The starting design was an antibody Fv modelled against a largely helical face of a contact-dependent growth inhibition system immunity protein from Burkholderiales. All structures and binding outcomes described here were computed, not measured.

Target sequence: MLDFWGGSVMGVHRILRCLFSACLNQDFDLIFGTADDAIRAFFDHGSRDEVLAAIEEIRAIVNMNLQESEAQKLILEDLGSCYYYPADWPSAALWLNHVVGLLGG

Starting design: VH: EVQLQQSGPELVKPGASVKISCKASGYTFTKYFMNWVKQSHGKSLEWIGDIDPSLGSISYNQKFKARATLTVDKSSSTAYMELRSLTSEDSAVYYCVKTDWSGLEHGGDTVWGTGTTVTVSS VL: DIVMTQSPASLAVSLGQRATISCRASKSVKFFGFIQLHWYQQKPGQPPKLLIYLASNLKSGVPVRFSGSGSGTDFTLNIHPVEEEDVATYYCQHSNPFGSTFGSGTKLEIK

Predicted structure:
């Protein structure tokens, strides 16, 4: 499951925790221009296995079917994204599926 | 300034458990991972596991997974590591370690705790 | 799991000379292209102290006589010139969001 890196199943959202806070940090728009460009720039450095693992984490969040307020807390607070997706996207699920598309999933 | 103050030394019998605390100050507790590392008699360092205080997600070194439990108390900015079924091979110094949660260890933010000596004697 | 092989186990260096410490990983230490390889110094009775992160970046406050280099799976810590205060054990470390592995350490002494 998540043993690719030698972690436990309890390591849920570990890749996204790191990637959202690193690539969607508070200066992402100054550095990359847009959230999509930040995501592309970071994931271009990912191996096939790393990108697939990130896609699995994204899909797991979508499959939780969270209430929108819960999804906002998860993405914006717990995972640390400074990109405020509600301004551009009607829901977390739509934005996250868009991100999967950027990653080739 | 960032400080990780650990609980004092422990002298325990084989088969017992120990629970070590790590009180964090000087930074936002939920923004960084808290790790635990074992050092046997000033020798090799072994990573035990880490916990994300924000999500509560935990990753364990497989060697310790059956006997270790990591928890946090966000209201007191304190992390805990419990190690069960102790043997003499568990006699070591145990460190908590604050690390960057970006997956890109930026290194500048890593801080080690004061260490807790555990002595398991029969 | 990644095995970190560190050499030598100990070395003695004259004051002012160069100490060279090697660390080899059993497989790639990259996470999304970033080299997750770090160096620590530990003096007796103290916790380890981060010196170099991401193979070559000096932690703030660490003297420039410390430097890190390497690529692929082979990495080096250099200390030049060696000073008395550098007597310590040095560890390399690999980390990613799921775990961490340390080298076995290199004890540096002044001869």
């Amino acid at each position: 499951m998540l043993d690719f890196w030698g972690g436990s199943v309890m390591g849920v959202h570990r890749i996204l925790r790191c990637l959202f806070s690193a690539c969607l940090n508070q200066d992402f728009d100054l550095i990359f221009g847009t959230a999509d460009d930040a995501i592309r720039a970071f994931f271009d450095h990912g191996s096939r296995d790393e990108v697939l693992a990130a896609i699995e984490e994204i899909r797991a969040i979508v499959n939780m079917n969270l209430q929108e307020s819960e999804a906002q807390k998860l993405i914006l607070e717990d995972l640390g994204s400074c990109y405020y997706y509600p301004a551009d996207w009607p829901s977390a699920a739509l934005w996250l599926n868009h991100v999967v598309g950027l990653l080739g999933g | 300034e960032v400080q990780l103050q650990q609980s004092g030394p422990e002298l325990v019998k084989p088969g017992a458990s120990v629970k070590i605390s790590c009180k964090a100050s000087g930074y936002t507790f939920t923004k960084y991972f808290m790790n635990w590392v074992k050092q046997s008699h000033g020798k090799s360092l072994e990573w035990i596991g880490d916990i994300d205080p924000s999500l509560g997600s935990i990753s364990y070194n497989q060697k310790f997974k059956a006997r270790a439990t990591l928890t946090v108390d966000k209201s007191s900015s304190t992390a805990y590591m419990e190690l069960r079924s102790l043997t003499s091979e568990d006699s070591a110094v145990y460190y908590c370690v604050k690390t960057d949660w970006s997956g890109l260890e930026h290194g500048g933010d890593t801080v080690w705790g004061t260490g807790t000596t555990v002595t398991v004697s029969s | 799991d990644i095995v970190m092989t560190q050499s030598p186990a100990s070395l003695a260096v004259s004051l002012g000379q160069r100490a060279t410490i090697s660390c080899r990983a059993s497989k790639s230490v990259k996470f999304f292209g970033f080299i997750q390889l770090h160096w620590y110094q530990q003096k007796p009775g103290q916790p380890p102290k981060l010196l170099i992160y991401l193979a070559s970046n000096l932690k703030s406050g660490v003297p420039v006589r410390f430097s890190g280099s390497g690529s692929g799976t082979d990495f080096t810590l250099n200390i030049h010139p060696v000073e008395e205060e550098d007597v310590a054990t040095y560890y390399c470390q690999h980390s990613n969001p799921f775990g961490s592995t340390f080298g076995s350490g290199t004890k540096l002494e002044i001869k």

Numbering is sequential along each chain rather than by an antibody scheme. Binder residues are marked VH or VL, and unmarked residues belong to the target.

Target Arg14 formed a salt bridge with VH Asp50, hydrogen-bonded to VH Ser57, and lay against VH Phe33, VL Pro97 and VL Phe98. Nearby, Arg17 paired with VH Asp52. In CDR-L1, VL Phe32 rested on a hydrophobic patch that included Ile15, Leu19, Phe42 and Phe43, while VL Gly33 made a main-chain hydrogen bond with His45. CDR-H3 reached Phe42 through VH Leu104. Each mutant was built on the template, the best design up to that point, initially the starting design.

## Mutant 1

VH D50Q/VL F98T made predicted binding much weaker. No reliable pose emerged, but both original residues had contacted Arg14. Glutamine lacks the charge for a salt bridge, and threonine offers far less surface than a phenyl ring, so either mutation could have undermined the site around this arginine.

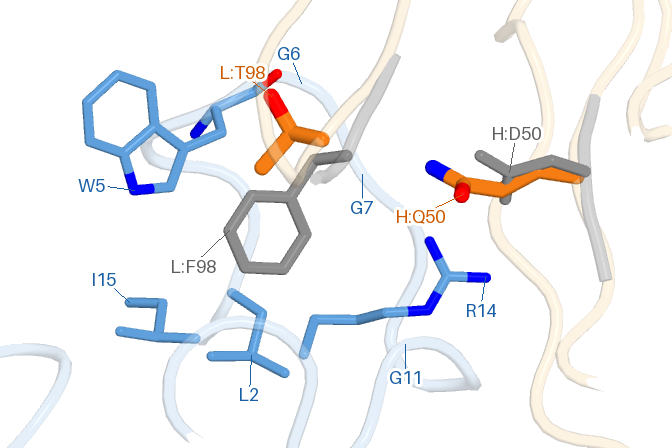
VH D50Q/VL F98T overlaid on the template pose near Arg14 and Ile15, with old side chains gray, new ones orange and target residues blue. In every panel, a dashed line is a polar contact in that particular model; the text goes by what most predictions agree on, which may be fewer bonds.

## Mutant 2

VH S57L/S59W was a much poorer predicted binder. In CDR-H2, VH Leu57 still touched Gly11 but lost the serine's hydrogen bonds to Arg14. VH Trp59 gained packing against Phe4 and Arg14, yet the pose moved and VH Phe33 lost Arg14. The added bulk apparently did not compensate for the disturbed polar network.

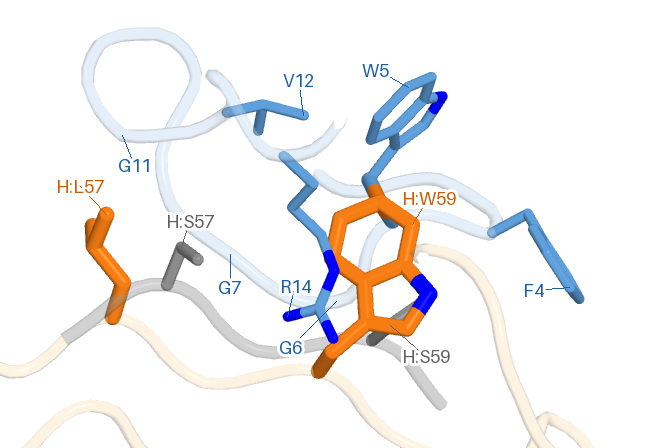
VH S57L/S59W with target Phe4, Gly11 and Arg14.

## Mutant 3

VH S102N/VL F32L was predicted to be strongly deleterious, and the complex could not be placed with confidence. VH Ser102 had only grazed Cys18, whereas VL Phe32 had spanned the hydrophobic patch. Loss of that ring was the likelier cause, although the mutations were not separated.

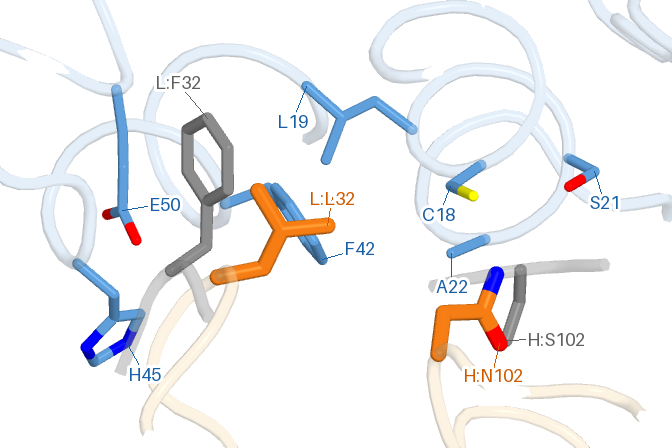
VH S102N/VL F32L overlaid on the template pose near Cys18, Leu19 and Phe42.

## Mutant 4

With VH W101S/VL G33N, predicted binding was much weaker, and no dependable pose was found. VH Trp101 had lain loosely beside Arg17, Cys18 and Ser21. VL Gly33 had bonded to the His45 backbone, a close approach that a side chain might hinder.

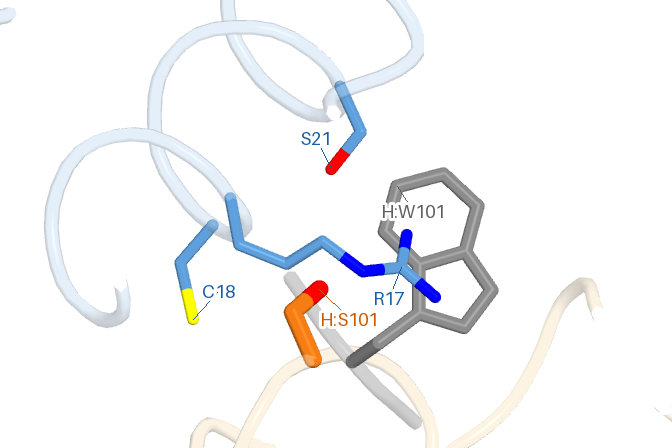
VH W101S overlaid on the template pose near Arg17, Cys18 and Ser21.

## Mutant 5

VH S54A/VL F98D was predicted to weaken binding. VH Ala54 touched Asp78 but could not supply the serine's hydrogen bond. VL Asp98 made no persistent contact where phenylalanine had covered Arg14 and Ile15, so an acid placed near the arginine yielded no new salt bridge. Packing of VH Asp52 against Arg17 and of VL Pro97 against Cys18 also disappeared.

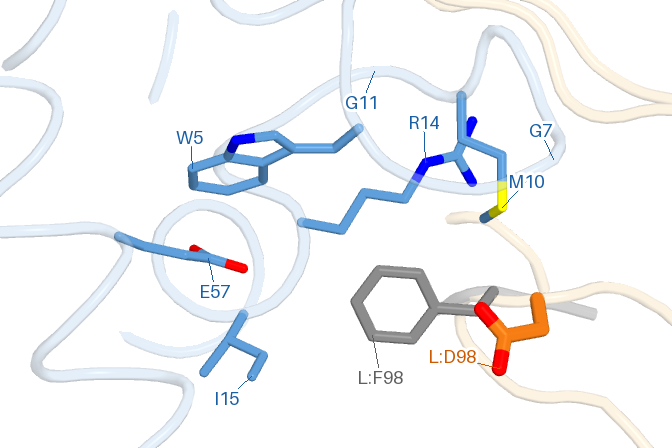
VL F98D with target Gly11, Arg14 and Ile15.

## Mutant 6

VH T30E/L104W was predicted to be neutral and was not retained. VH Glu30 only brushed Arg17, losing the backbone hydrogen bond present with threonine. VH Trp104 kept the Phe42 contact and added Cys18, and framework residue VH Lys65 reached Val9. The gains and the loss may have cancelled.

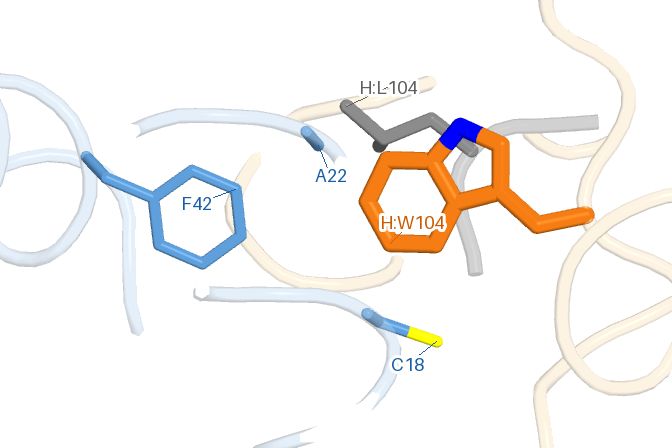
VH L104W with target Cys18, Ala22 and Phe42.

## Mutant 7

VL G33R/F98K gave a much poorer predicted binder, with no trustworthy pose. Arginine put a long side chain where glycine had approached His45, and lysine replaced the ring beside Arg14 with a like charge. Crowding and repulsion were both plausible.

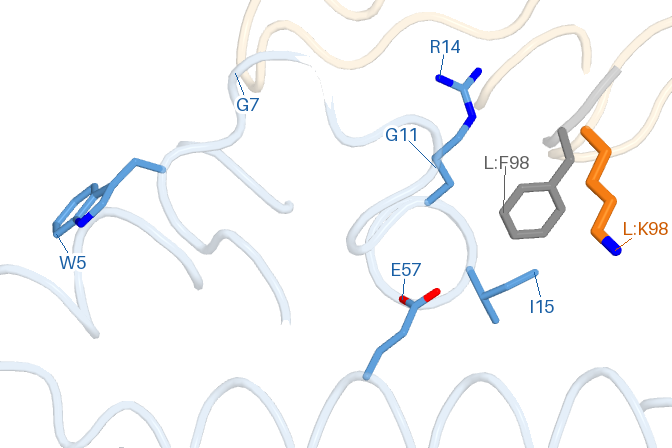
VL F98K with target Arg14, Ile15 and Glu57.

## Mutant 8

VH W101Y/G103P was predicted to strengthen binding and became the template. In CDR-H3, VH Tyr101 packed against Arg17, which tryptophan had only skimmed, and VH Pro103 lightly touched Cys18 and Ala22, where glycine had made no lasting contact. VH Leu104 gained Ala22, and VH Ile58 formed a main-chain hydrogen bond with Val9. Proline restricts backbone motion and may have steadied the loop against the helix, but neither mutation was tested alone.

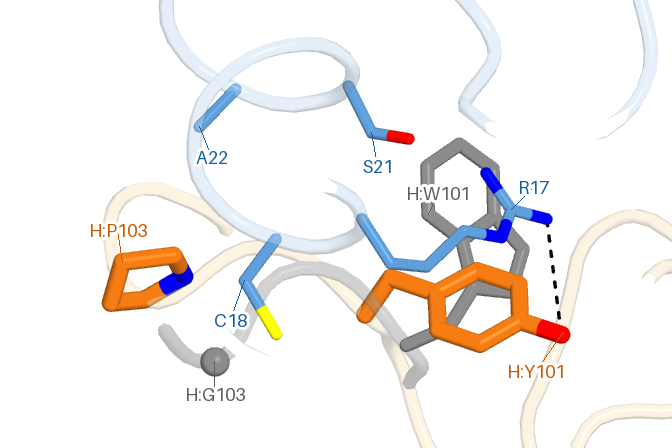
VH W101Y/G103P with target Arg17, Cys18, Ser21 and Ala22.

## Mutant 9

Predicted binding was much weaker for VL G33V/F98T. VL Val33 pressed against His45 without the main-chain hydrogen bond, and VL Thr98 lost the packing against Arg14 and Ile15. The Fv shifted, taking VL Phe32 off Ile15 and Leu19. New contacts from VL Phe31 to Leu19 and Glu50 evidently did not make up for this.

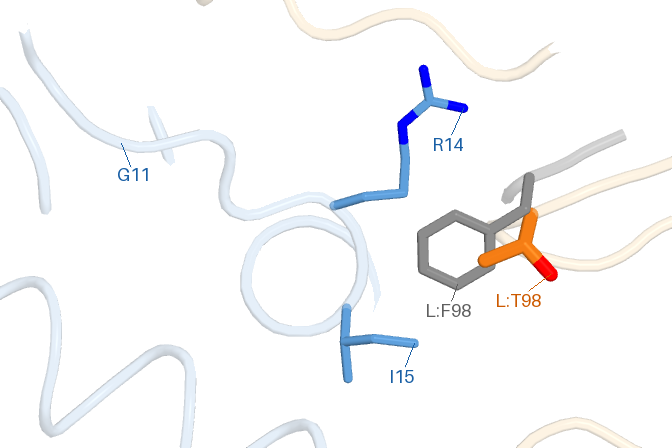
VL F98T with target Gly11, Arg14 and Ile15.

## Mutant 10

VH Y101W/VL G33Y was predicted to weaken binding greatly. The restored VH Trp101 met Cys18 rather than Arg17. VL Tyr33 packed against and hydrogen-bonded to His45, but the bond between the two backbones was gone. The pose again moved and VL Phe32 left Ile15 and Leu19, suggesting that a side chain at VL position 33 could unseat its neighbor.

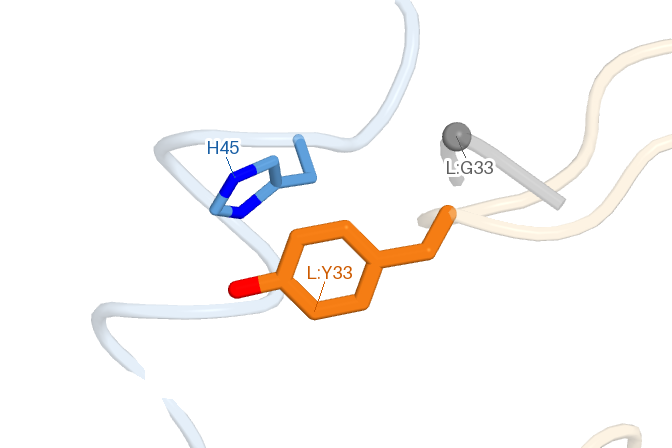
VL G33Y beside target His45, with the template overlaid on the mutant's pose.

## Mutant 11

VH Y101W/VL F34I left predicted binding about the same, and the template was kept. VH Trp101 lost the Arg17 packing and only grazed Cys18, VL Ile34 lost the ring's contact with Phe42, and VH Ile58 lost its bond to Val9. These contacts therefore seemed dispensable, which pointed to VL G33Y as the main liability in mutant 10.

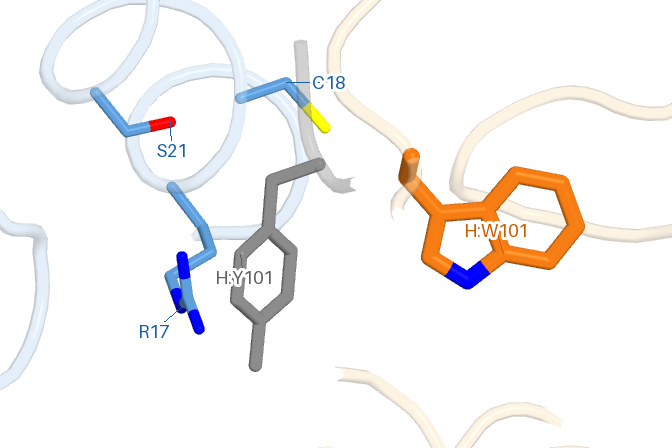
VH Y101W with target Arg17, Cys18 and Ser21.

## Mutant 12

VH P103W/VL F31M was a poorer predicted binder. VH Trp103 packed against Cys18, replacing proline's light contact with Cys18 and Ala22. VL Met31 brushed only Glu50, whereas phenylalanine had also brushed Ile15 and Cys18, and the bond from VH Ile58 to Val9 was lost. These small changes did not clearly explain the result; loss of proline's rigidity may have contributed.

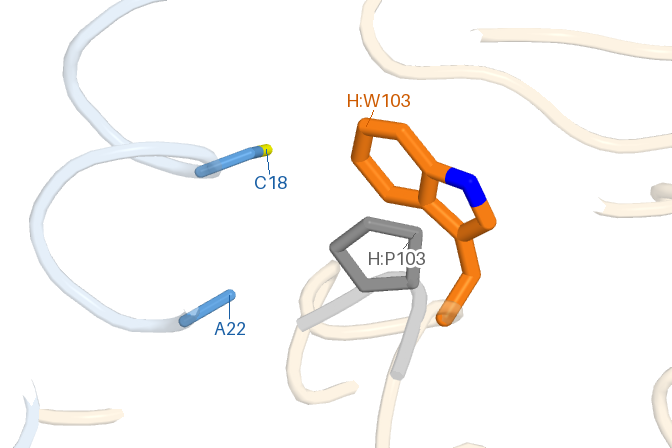
VH P103W with target Cys18 and Ala22.

## Mutant 13

VH F33M/VL F32Y was predicted to be highly deleterious and gave no reliable pose. Methionine removed a CDR-H1 ring that had lain against Arg14 and Cys18. Tyrosine added a hydroxyl to the ring facing Ile15 and Leu19, where burying an unpaired polar group would be costly. Either change could have been responsible.

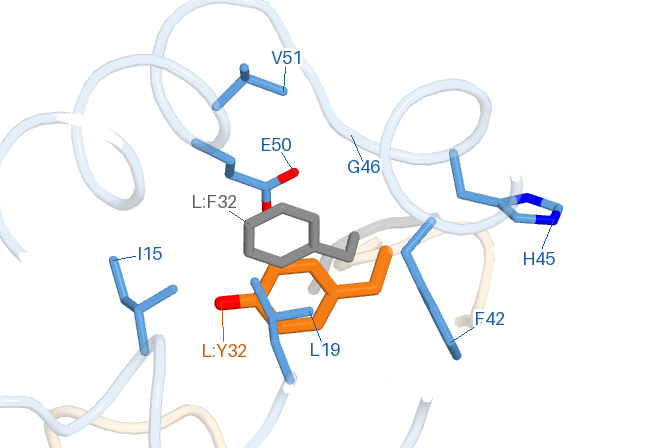
VL F32Y overlaid on the template pose near Ile15, Leu19, Phe42 and Glu50.

## Mutant 14

With VL S95W/G99T, predicted binding was stronger, and this mutant became the template. Neither original CDR-L3 residue had made a stable contact. VL Trp95 now reached Cys18, while VL Thr99 still made none. Elsewhere, VH Leu55 gained His13, VH Ser102 gained Ser21, and a backbone hydrogen bond formed between VH Asp50 and Arg14, although that between VH Thr30 and Arg17 was lost. The indole plausibly filled space over the nonpolar cysteine, but threonine might also have helped by shaping the loop.

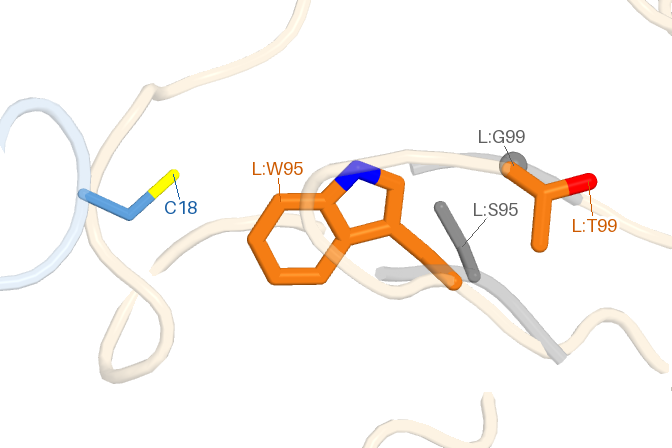
VL S95W/G99T with target Cys18.

## Mutant 15

VL K30F/G33Y made predicted binding much weaker. VL Phe30, like the lysine before it, scarcely reached Glu50. VL Tyr33 exchanged the main-chain bond to His45 for packing, while VH Ser102 lost Ala22 and VH Leu104 lost Phe42. Replacement of the glycine was again the more probable cause.

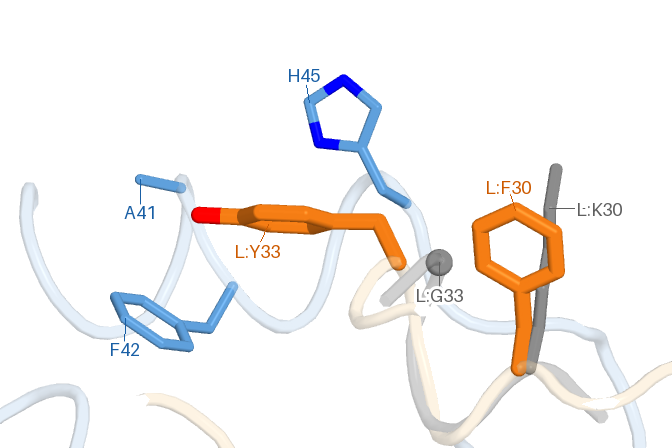
VL K30F/G33Y with target Ala41, Phe42 and His45.

## Mutant 16

VH F33L/VL G33Y was a far poorer predicted binder. VH Leu33 kept Arg14 but not Cys18, and VL Tyr33 lay against His45 without the main-chain bond. In the shifted pose, VH Asp50 lost its backbone hydrogen bond with Arg14, and CDR-H3 lost contacts with Cys18 and Ala22. Because the other mutants carrying VL G33Y had fared similarly, the cost of VH F33L could not be judged.

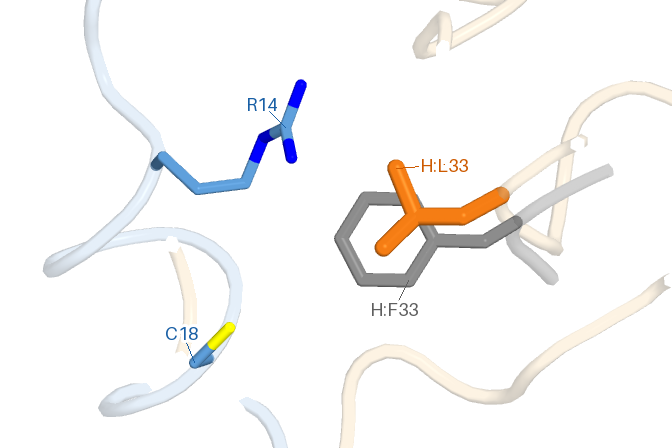
VH F33L with target Arg14 and Cys18.

## Mutant 17

VH G56L/L104I was predicted to be neutral and was not carried forward. VH position 56 made no lasting contact as either glycine or leucine. VH Ile104 preserved leucine's packing against Ala22 and Phe42, as suited a similar aliphatic side chain, and VH Pro103 gained Phe42 without evident benefit.

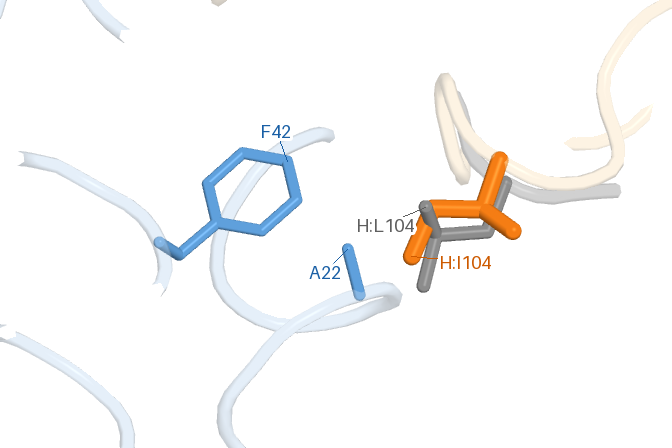
VH L104I with target Ala22 and Phe42.

## Mutant 18

VH K31S/VL F34M left predicted binding essentially unchanged, and the template stood. Serine, like lysine, only skimmed Arg17 from VH position 31. VL Met34 maintained the contact with Phe42, suggesting that an aromatic ring was unnecessary there.

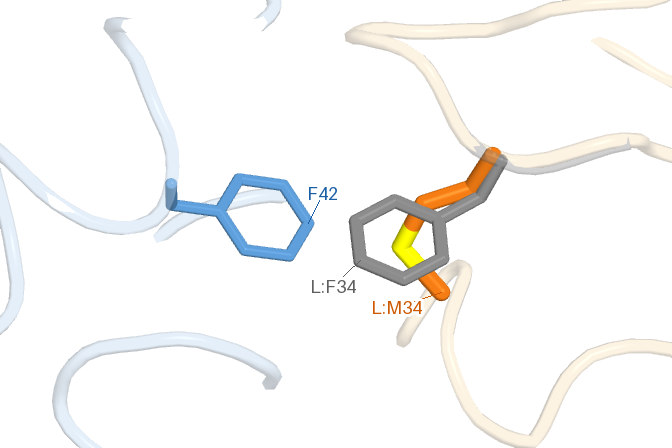
VL F34M with target Phe42.

## The resulting design

The best design was mutant 14, which carried VH W101Y/G103P and VL S95W/G99T. It was a much better predicted binder than the starting design, and its interface was modelled with confidence.

Final design: VH: EVQLQQSGPELVKPGASVKISCKASGYTFTKYFMNWVKQSHGKSLEWIGDIDPSLGSISYNQKFKARATLTVDKSSSTAYMELRSLTSEDSAVYYCVKTDYSPLEHGGDTVWGTGTTVTVSS VL: DIVMTQSPASLAVSLGQRATISCRASKSVKFFGFIQLHWYQQKPGQPPKLLIYLASNLKSGVPVRFSGSGSGTDFTLNIHPVEEEDVATYYCQHWNPFTSTFGSGTKLEIK

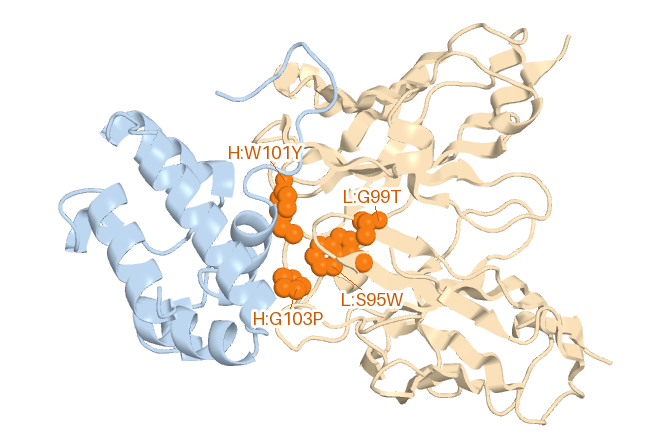
The final complex, with the target pale blue, the binder pale orange and the side chains changed by VH W101Y/G103P and VL S95W/G99T as orange spheres.

Because mutations came in pairs, preferences at single positions remained inferences. The predictions favored enclosing Arg14 with both polar and nonpolar partners: the acid of VH Asp50, the small hydrogen-bonding VH Ser57, and the rings of VH Phe33, VL Pro97 and VL Phe98. VH Asp52 supplied the acid for Arg17, and VH Ser54 a hydrogen bond for Asp78. On the hydrophobic patch around Ile15, Leu19 and Phe42, the predictions favored the plain phenyl ring of VL Phe32, followed by VL Gly33 to meet the His45 backbone.

Predicted gains came from leaving these anchors intact and adding packing along the helix from Arg17 to Ala22, with aromatics at VH 101 and VL 95 and proline at VH 103. VH 104 and VL 34 tolerated other hydrophobic side chains. The predictions disfavored every side chain tried at VL 33, leucine or tyrosine at VL 32, polar or charged residues at VL 98, loss of the acid at VH 50, and added bulk at VH 57 and 59 together. Overall, they favored filling unused space beside the anchors over gaining new contacts at their expense.